Fitting an antibody to a helix-turn-helix domain

How does an antibody grip a surface where charged side chains, exposed backbone and small nonpolar patches lie side by side? Each charge or polar group it buries gives up water and needs a well-placed partner in return. That is the problem posed by this site on the helix-turn-helix DNA binding domain protein of an unclassified Zitchvirus.

Target sequence: MTDKPRLLRQGQAAEYIGVGISTIQRMIASGALPTVQLTPKGWPMIDRHDLDAYIEQRKQAKEIAG

Starting antibody Fv: VH: EVQLVESGGGLVQPGGSLRLSCAASGFTLSDYDMHWVRQAPGKGLEWVASIYNIDGSTYYADSVKGRFTISADTSKNTAYLQMNSLRAEDTAVYYCARDGRGDYIHFDYWGQGTLVTVSS VL: DIQMTQSPSSLSASVGDRVTITCRASQSIGDALAWYQQKPGKAPKLLIYSATTLQSGVPSRFSGSRSGTDFTLTISSLQPEDFATYYCQQGLLSPYTFGQGTKVEIK

Co-folded model of the target and the binder:
Amino acid sequence: MTDKPRLLRQGQAAEYIGVGISTIQRMIASGALPTVQLTPKGWPMIDRHDLDAYIEQRKQAKEIAG
Amino acid sequence: EVQLVESGGGLVQPGGSLRLSCAASGFTLSDYDMHWVRQAPGKGLEWVASIYNIDGSTYYADSVKGRFTISADTSKNTAYLQMNSLRAEDTAVYYCARDGRGDYIHFDYWGQGTLVTVSS
Amino acid sequence: DIQMTQSPSSLSASVGDRVTITCRASQSIGDALAWYQQKPGKAPKLLIYSATTLQSGVPSRFSGSRSGTDFTLTISSLQPEDFATYYCQQGLLSPYTFGQGTKVEIK
Repeated sequence: MTDKPRLLRQGQAAEYIGVGISTIQRMIASGALPTVQLTPKGWPMIDRHDLDAYIEQRKQAKEIAG
Repeated sequence: EVQLVESGGGLVQPGGSLRLSCAASGFTLSDYDMHWVRQAPGKGLEWVASIYNIDGSTYYADSVKGRFTISADTSKNTAYLQMNSLRAEDTAVYYCARDGRGDYIHFDYWGQGTLVTVSS
Repeated sequence: DIQMTQSPSSLSASVGDRVTITCRASQSIGDALAWYQQKPGKAPKLLIYSATTLQSGVPSRFSGSRSGTDFTLTISSLQPEDFATYYCQQGLLSPYTFGQGTKVEIK
């Protein structure tokens, strides 16, 4: 794709990892997924690196439990 | 009242340069991402460039990459499109558009457009 | 790049008719679809964003729907002011591509 924005809207983040937008919203509310907002009136964004890290953590947790 | 006013269009020879301005009012430019979209005479709409307010990052259509530069001056509440090495196929009405924010990219307010004609 | 294929290219309809315009994405875009209306000599105007959400100030006769990668704009009862060209646009990934447009003409 494009060289690729690091910061994503919630809908873009949902498509990036293949989940519904409500799943992203729950991950934010639970604290599992932090958001980035530059100004108080700006739109909150999701760091793609945090999404990648979430997925990698789930893979590693599975290996450890094994 | 949200308003966007483009300026800087005109007639230019191939290889030339122009700088387009997009003066914003009714909102603070630094709170929104901004985009340029163009429309060749009698043709459809083509996204050209974006600037994201959060980090100042910029993205371009392949057809203009390396030749066009989008920028913003928040102290003047104005976005710009610097167009270099212009070609005949760049002939179009150029619109600036405000990002509507939310879950995906869409354009909620547009300027009236400014015509750029690239002709020998 | 995500291609947006719009149909029909043009249509003629009478005041009061129900009009549907479709747009197909070449890959999954979720709900990342917007619809615009453009009248001759004017800038586009946003009608629908996120596939189904009506922009503020847009008449309720306009609606959007999605089935997979197929998106539909519906005008439930065509009015004289609705003859225009309509564009879809995907907002998932740059380049944020538009459909080629649908010209709606009143008979």

All structures and binding changes here come from a computer model judging predicted interfaces, not from measurement. Antibody residues carry H: for the heavy chain or L: for the light, numbered sequentially along each chain; residues without a prefix are the target's. Each round makes one mutation in the best design so far.

Round 1. Consider H:D99E, in CDR-H3, where the aspartate forms a salt bridge with Arg9. Does it raise, lower, or preserve predicted binding?

Result: It lowers it sharply, and the starting design stays. The model no longer places the antibody with confidence. Glutamate keeps the charge but reaches one carbon farther, which suggests that the bridge needs a precisely positioned carboxylate.

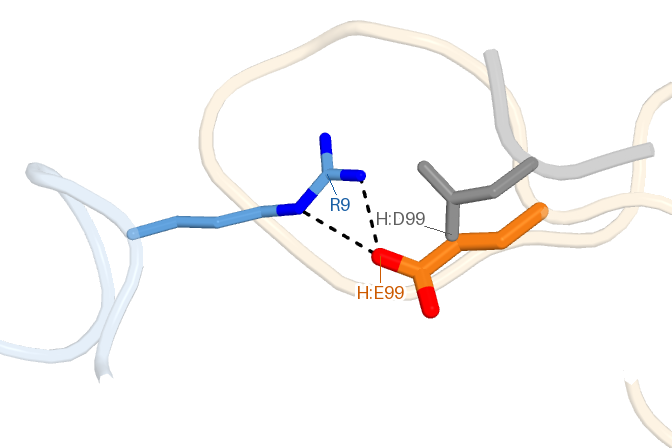
H:D99E beside Arg9, with the old side chain gray, the new one orange and target residues blue. These views use one predicted model apiece and draw its polar contacts as dashes; the text counts only contacts that most of the models share.

Round 2. H:Ile105, in CDR-H3, grazes Arg9 and Gln12. With H:I105Q, is modelled binding tightened or loosened?

Result: Loosened, by the look of it, and the mutation is dropped. No reliable docking emerges. A branched, nonpolar side chain may support the loop in a way that flexible, polar glutamine cannot.

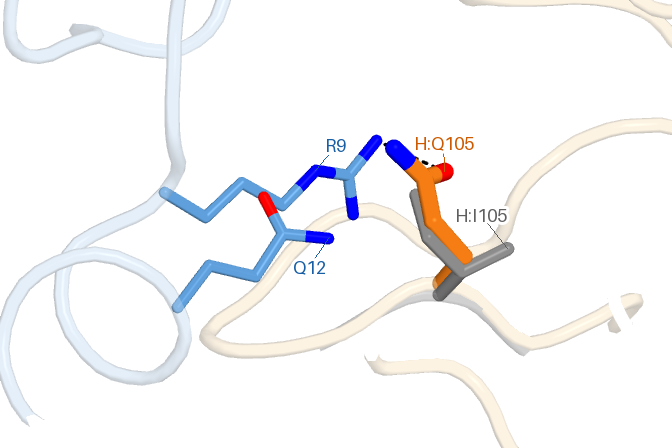
H:I105Q with Arg9 and Gln12.

Round 3. L:Ser94, in CDR-L3, just brushes Thr2. Given L:S94N, would the antibody be expected to hold the target more firmly?

Result: Yes, more firmly, and this becomes the best design so far. L:Asn94 hydrogen-bonds to the backbone of Asp3 and to Lys4, and its own backbone also bonds to Lys4. The longer amide, both donor and acceptor, probably reaches polar groups on the target's N-terminal stretch that serine misses.

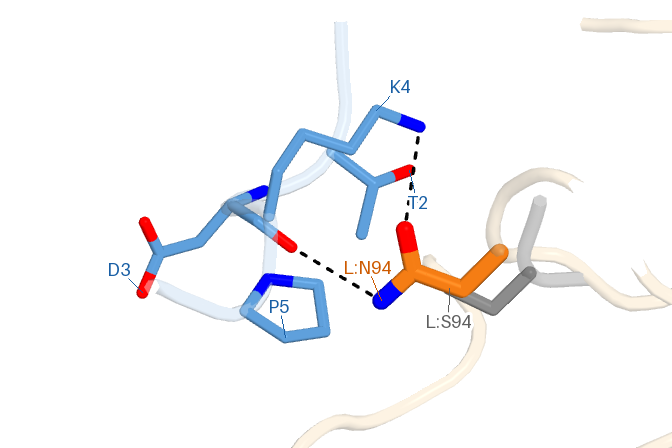
L:S94N with Thr2, Asp3, Lys4 and Pro5.

Round 4. Suppose H:G102H is introduced in CDR-H3, where the glycine backbone hydrogen-bonds to Trp43. What happens to predicted binding?

Result: Probably little change at all, so glycine stays. Histidine keeps the backbone bond and lies against Trp43, while the backbone of H:Arg101 gains a hydrogen bond to Arg9. There seems to be room for a ring, though the added contacts bring no clear benefit.

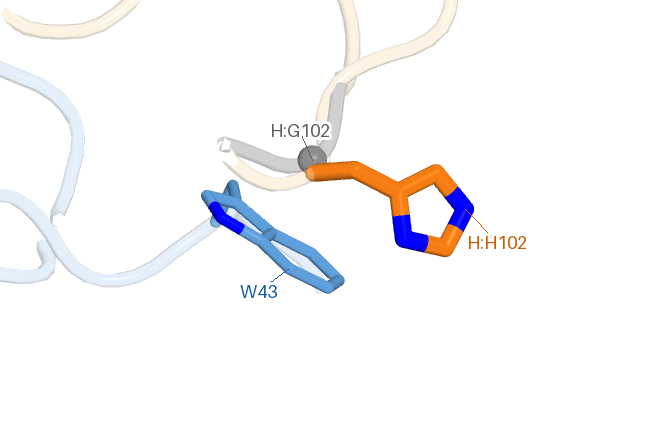
H:G102H beside Trp43.

Round 5. Does H:D99N, replacing the aspartate that pairs with Arg9, improve the modelled fit to the target?

Result: No, predicted binding worsens greatly, and the mutation is discarded. The binding mode becomes uncertain. Asparagine has aspartate's size without its charge; taken with the glutamate result, this implies that both charge and length matter here.

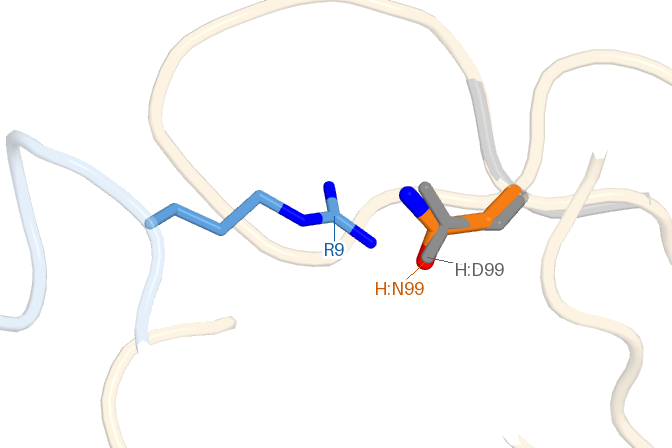
H:D99N laid onto the earlier design's pose, beside Arg9.

Round 6. Consider H:Y104F, in CDR-H3, where tyrosine rests on Gly11 and hydrogen-bonds to Arg9 through its backbone. Does it raise, lower, or preserve computed binding?

Result: It preserves it, and tyrosine is retained. Phenylalanine keeps both contacts and also leans on Gln12. The hydroxyl appears dispensable.

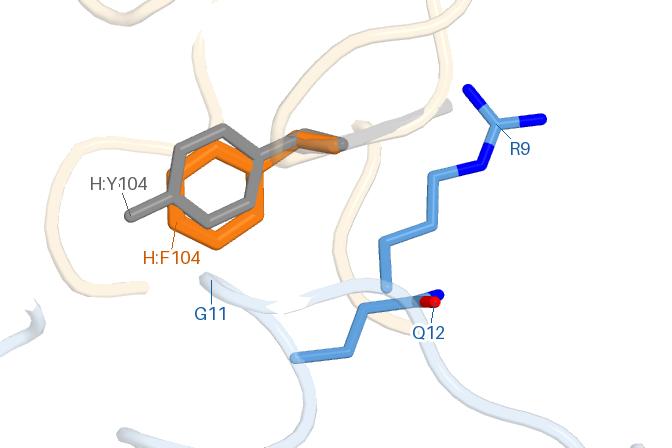
H:Y104F with Arg9, Gly11 and Gln12.

Round 7. H:Tyr59, in CDR-H2, lies against Asp3, Lys4 and Pro5. With H:Y59I, is predicted binding tightened or loosened?

Result: Much loosened, it seems, so the mutation is left behind. The model cannot settle on a complex. Aromatic rings stack well on proline, and isoleucine, though nonpolar, probably lacks the broad face needed to cover this stretch.

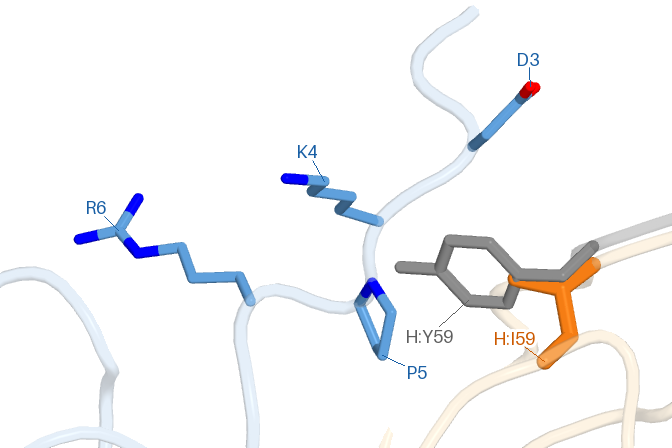
H:Y59I with Asp3, Lys4, Pro5 and Arg6.

Round 8. If that same tyrosine over Asp3, Lys4 and Pro5 underwent H:Y59D, would the modelled grip be firmer?

Result: No, far less firm, and tyrosine stays. Again no dependable arrangement is found. Aspartate might have paired with Lys4 or Arg6, but it also brings a like charge near Asp3. The loss of the ring, common to both replacements, is the likeliest cause.

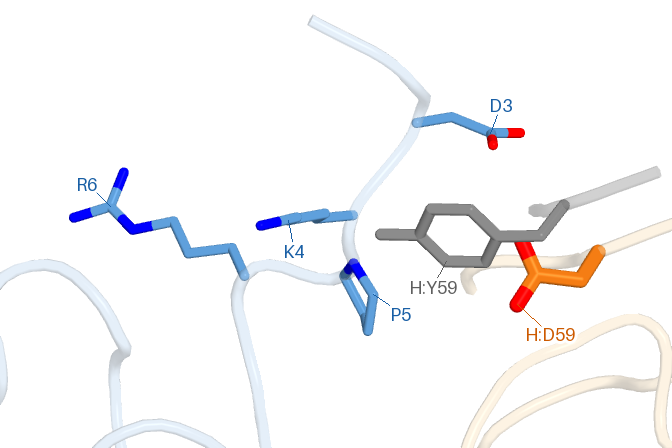
H:Y59D with Asp3, Lys4, Pro5 and Arg6.

Round 9. Suppose L:I29E is introduced in CDR-L1, where isoleucine only skims Glu15. What happens to predicted binding?

Result: Hardly anything, and it is not adopted. Glutamate skims Glu15 just as lightly, and L:Asn94 loses a hydrogen bond to Lys4. The position is probably too peripheral for repulsion between the acids to count.

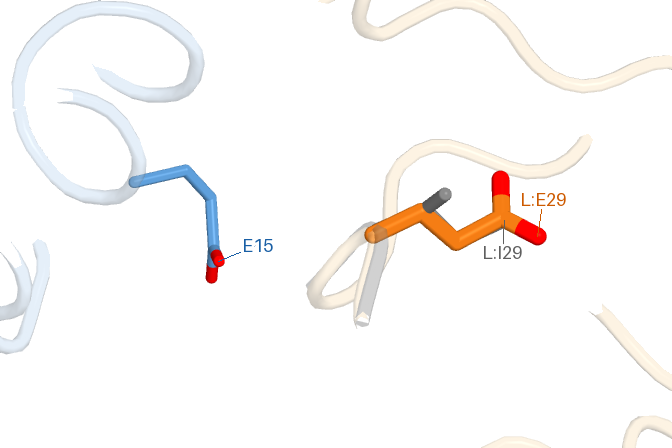
L:I29E near Glu15.

Round 10. Does H:I105V, at the isoleucine grazing Arg9 and Gln12, improve the modelled interface?

Result: No, predicted binding is essentially unchanged, and isoleucine remains. Valine makes the same faint contacts. Since valine is tolerated and glutamine is not, a branched, nonpolar character seems more important than exact size.

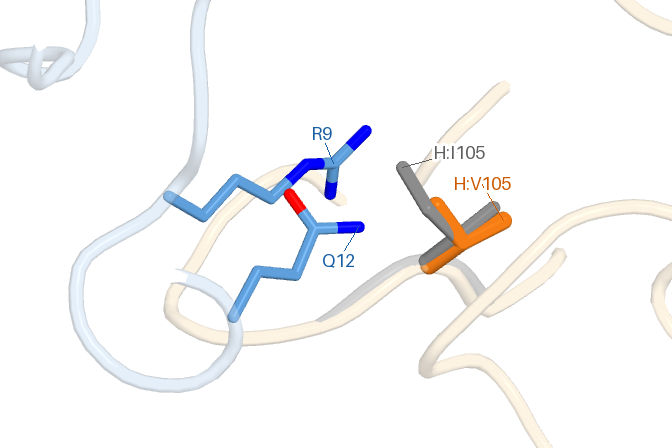
H:I105V with Arg9 and Gln12.

Round 11. Consider L:L92K, in CDR-L3, where leucine nestles against Gln12 and Glu15 and its backbone hydrogen-bonds to Gln12. Does it raise, lower, or preserve predicted binding?

Result: It lowers it steeply, and the mutation is set aside. The antibody's placement becomes doubtful. Although Glu15 offers an opposite charge, leucine's compact nonpolar packing on this helix is apparently worth more than a possible salt bridge.

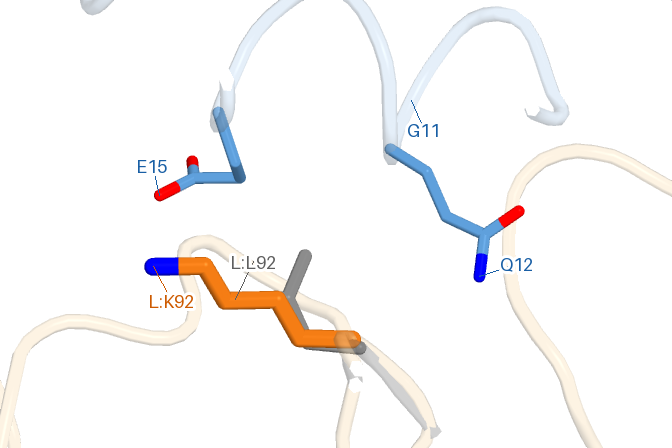
L:L92K with Gly11, Gln12 and Glu15.

Round 12. H:Asp33, in CDR-H1, forms a salt bridge with Arg9. With H:D33Q, is computed binding tightened or loosened?

Result: Tightened considerably, by the look of it, and this becomes the best design so far, with L:S94N carried along. H:Gln33 itself makes no lasting contact with the target. Instead, the backbone of H:Gly100 gains a hydrogen bond to Arg9, H:Tyr52 packs against Met45, and H:Asp55 meets Leu7. Perhaps H:Asp99 already satisfies Arg9, and removing a neighboring acid lets the loops settle closer.

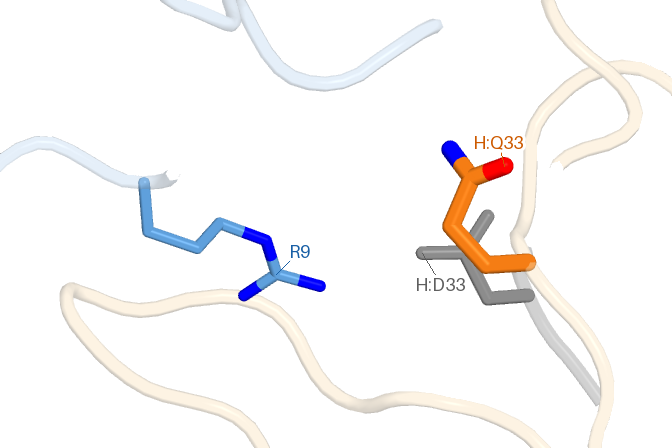
H:D33Q near Arg9.

Round 13. H:Ser30, in CDR-H1, lightly touches Thr39. Given H:S30A, would the antibody be expected to hold on more firmly?

Result: No, about as firmly as before, so serine is kept. Alanine touches Thr39 just as lightly, suggesting that the hydroxyl contributes little at this edge.

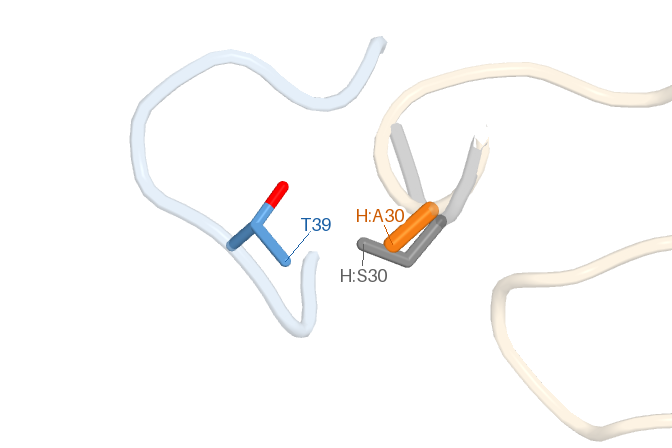
H:S30A near Thr39.

Round 14. Suppose L:P95Y is introduced in CDR-L3, where proline makes only glancing contact with Lys4. What happens to predicted binding?

Result: It would probably weaken a great deal, and proline stays. The model finds no convincing complex. So slight a contact cannot explain the loss; proline may shape the loop that presents L:Leu92 and L:Asn94, or tyrosine may simply be too bulky.

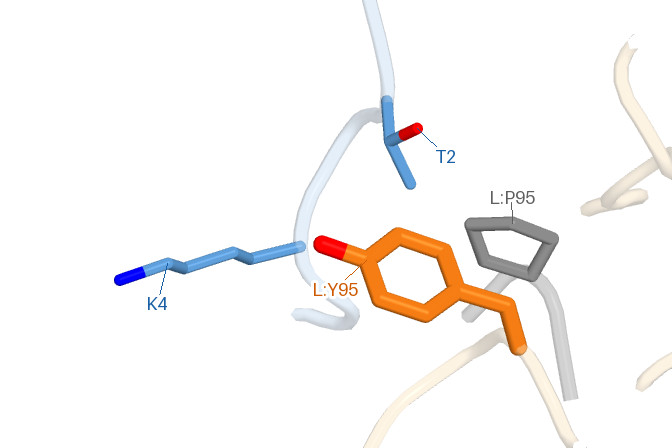
L:P95Y with Thr2 and Lys4.

Round 15. L:Tyr96, in CDR-L3, brushes Pro5 and Gln12. Does L:Y96R improve the modelled fit?

Result: No, predicted binding worsens markedly, and the mutation is not kept. Arginine still brushes Gln12 but not Pro5, and packing is lost between H:Ile54 and Leu7, H:Arg101 and Gly42, and H:Ile105 and Gln12. These scattered losses suggest that the tyrosine helps position the heavy-chain loops. Added positive charge may also sit poorly against this basic site.

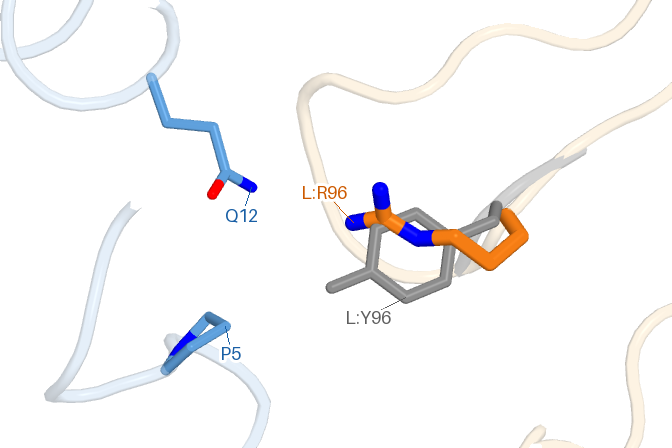
L:Y96R with Pro5 and Gln12.

Round 16. Consider L:I29M, at the isoleucine that skims Glu15. Does it raise, lower, or preserve predicted binding?

Result: It preserves it, and isoleucine stays. Methionine's contact with Glu15 is equally marginal, consistent with a position that has little part in the interface.

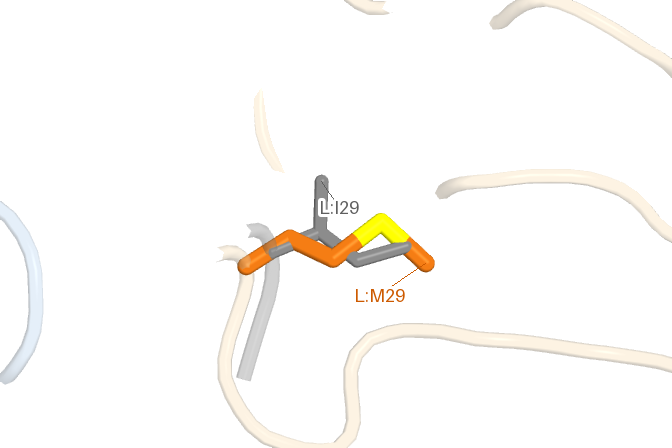
L:I29M, with no target residue close enough to be drawn.

The best design overall carries L:S94N and H:D33Q. It is predicted to bind far better than the starting antibody, with a confidently modelled interface.

Final sequence: VH: EVQLVESGGGLVQPGGSLRLSCAASGFTLSDYQMHWVRQAPGKGLEWVASIYNIDGSTYYADSVKGRFTISADTSKNTAYLQMNSLRAEDTAVYYCARDGRGDYIHFDYWGQGTLVTVSS VL: DIQMTQSPSSLSASVGDRVTITCRASQSIGDALAWYQQKPGKAPKLLIYSATTLQSGVPSRFSGSRSGTDFTLTISSLQPEDFATYYCQQGLLNPYTFGQGTKVEIK

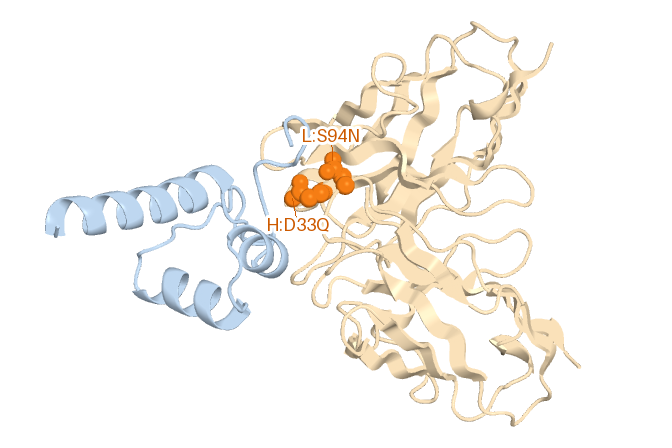
The whole final complex, target pale blue and antibody pale orange, with side chains that differ from the start as orange spheres.

What does this target want from a binder? The predictions favor an interface centered on Arg9, met by aspartate at H:99 and by hydrogen bonds from the CDR-H3 backbone, with neutral glutamine preferred to another acid at H:33. Along the N-terminal stretch they favor tyrosine at H:59 and asparagine at L:94. Near Gln12 they favor leucine at L:92 and a branched, nonpolar side chain at H:105, with L:Pro95 and L:Tyr96 left in place as likely supports. H:Ile54 against Leu7 and Val36 to Leu38, H:Asp31 at Thr39, H:Arg101 near Trp43 and H:Asp103 at Gly11 complete the modelled interface, though none is tested by mutation.

H:30, H:102, H:104 and L:29 tolerate the replacements tried, without gain. The predictions argue against lengthening or neutralizing H:Asp99, removing the ring at H:59, putting a polar side chain at H:105, or placing positive charge at L:92 or L:96. They also caution against judging a residue by its contacts alone: a salt bridge can be expendable, while a residue that scarcely meets the target can be hard to replace.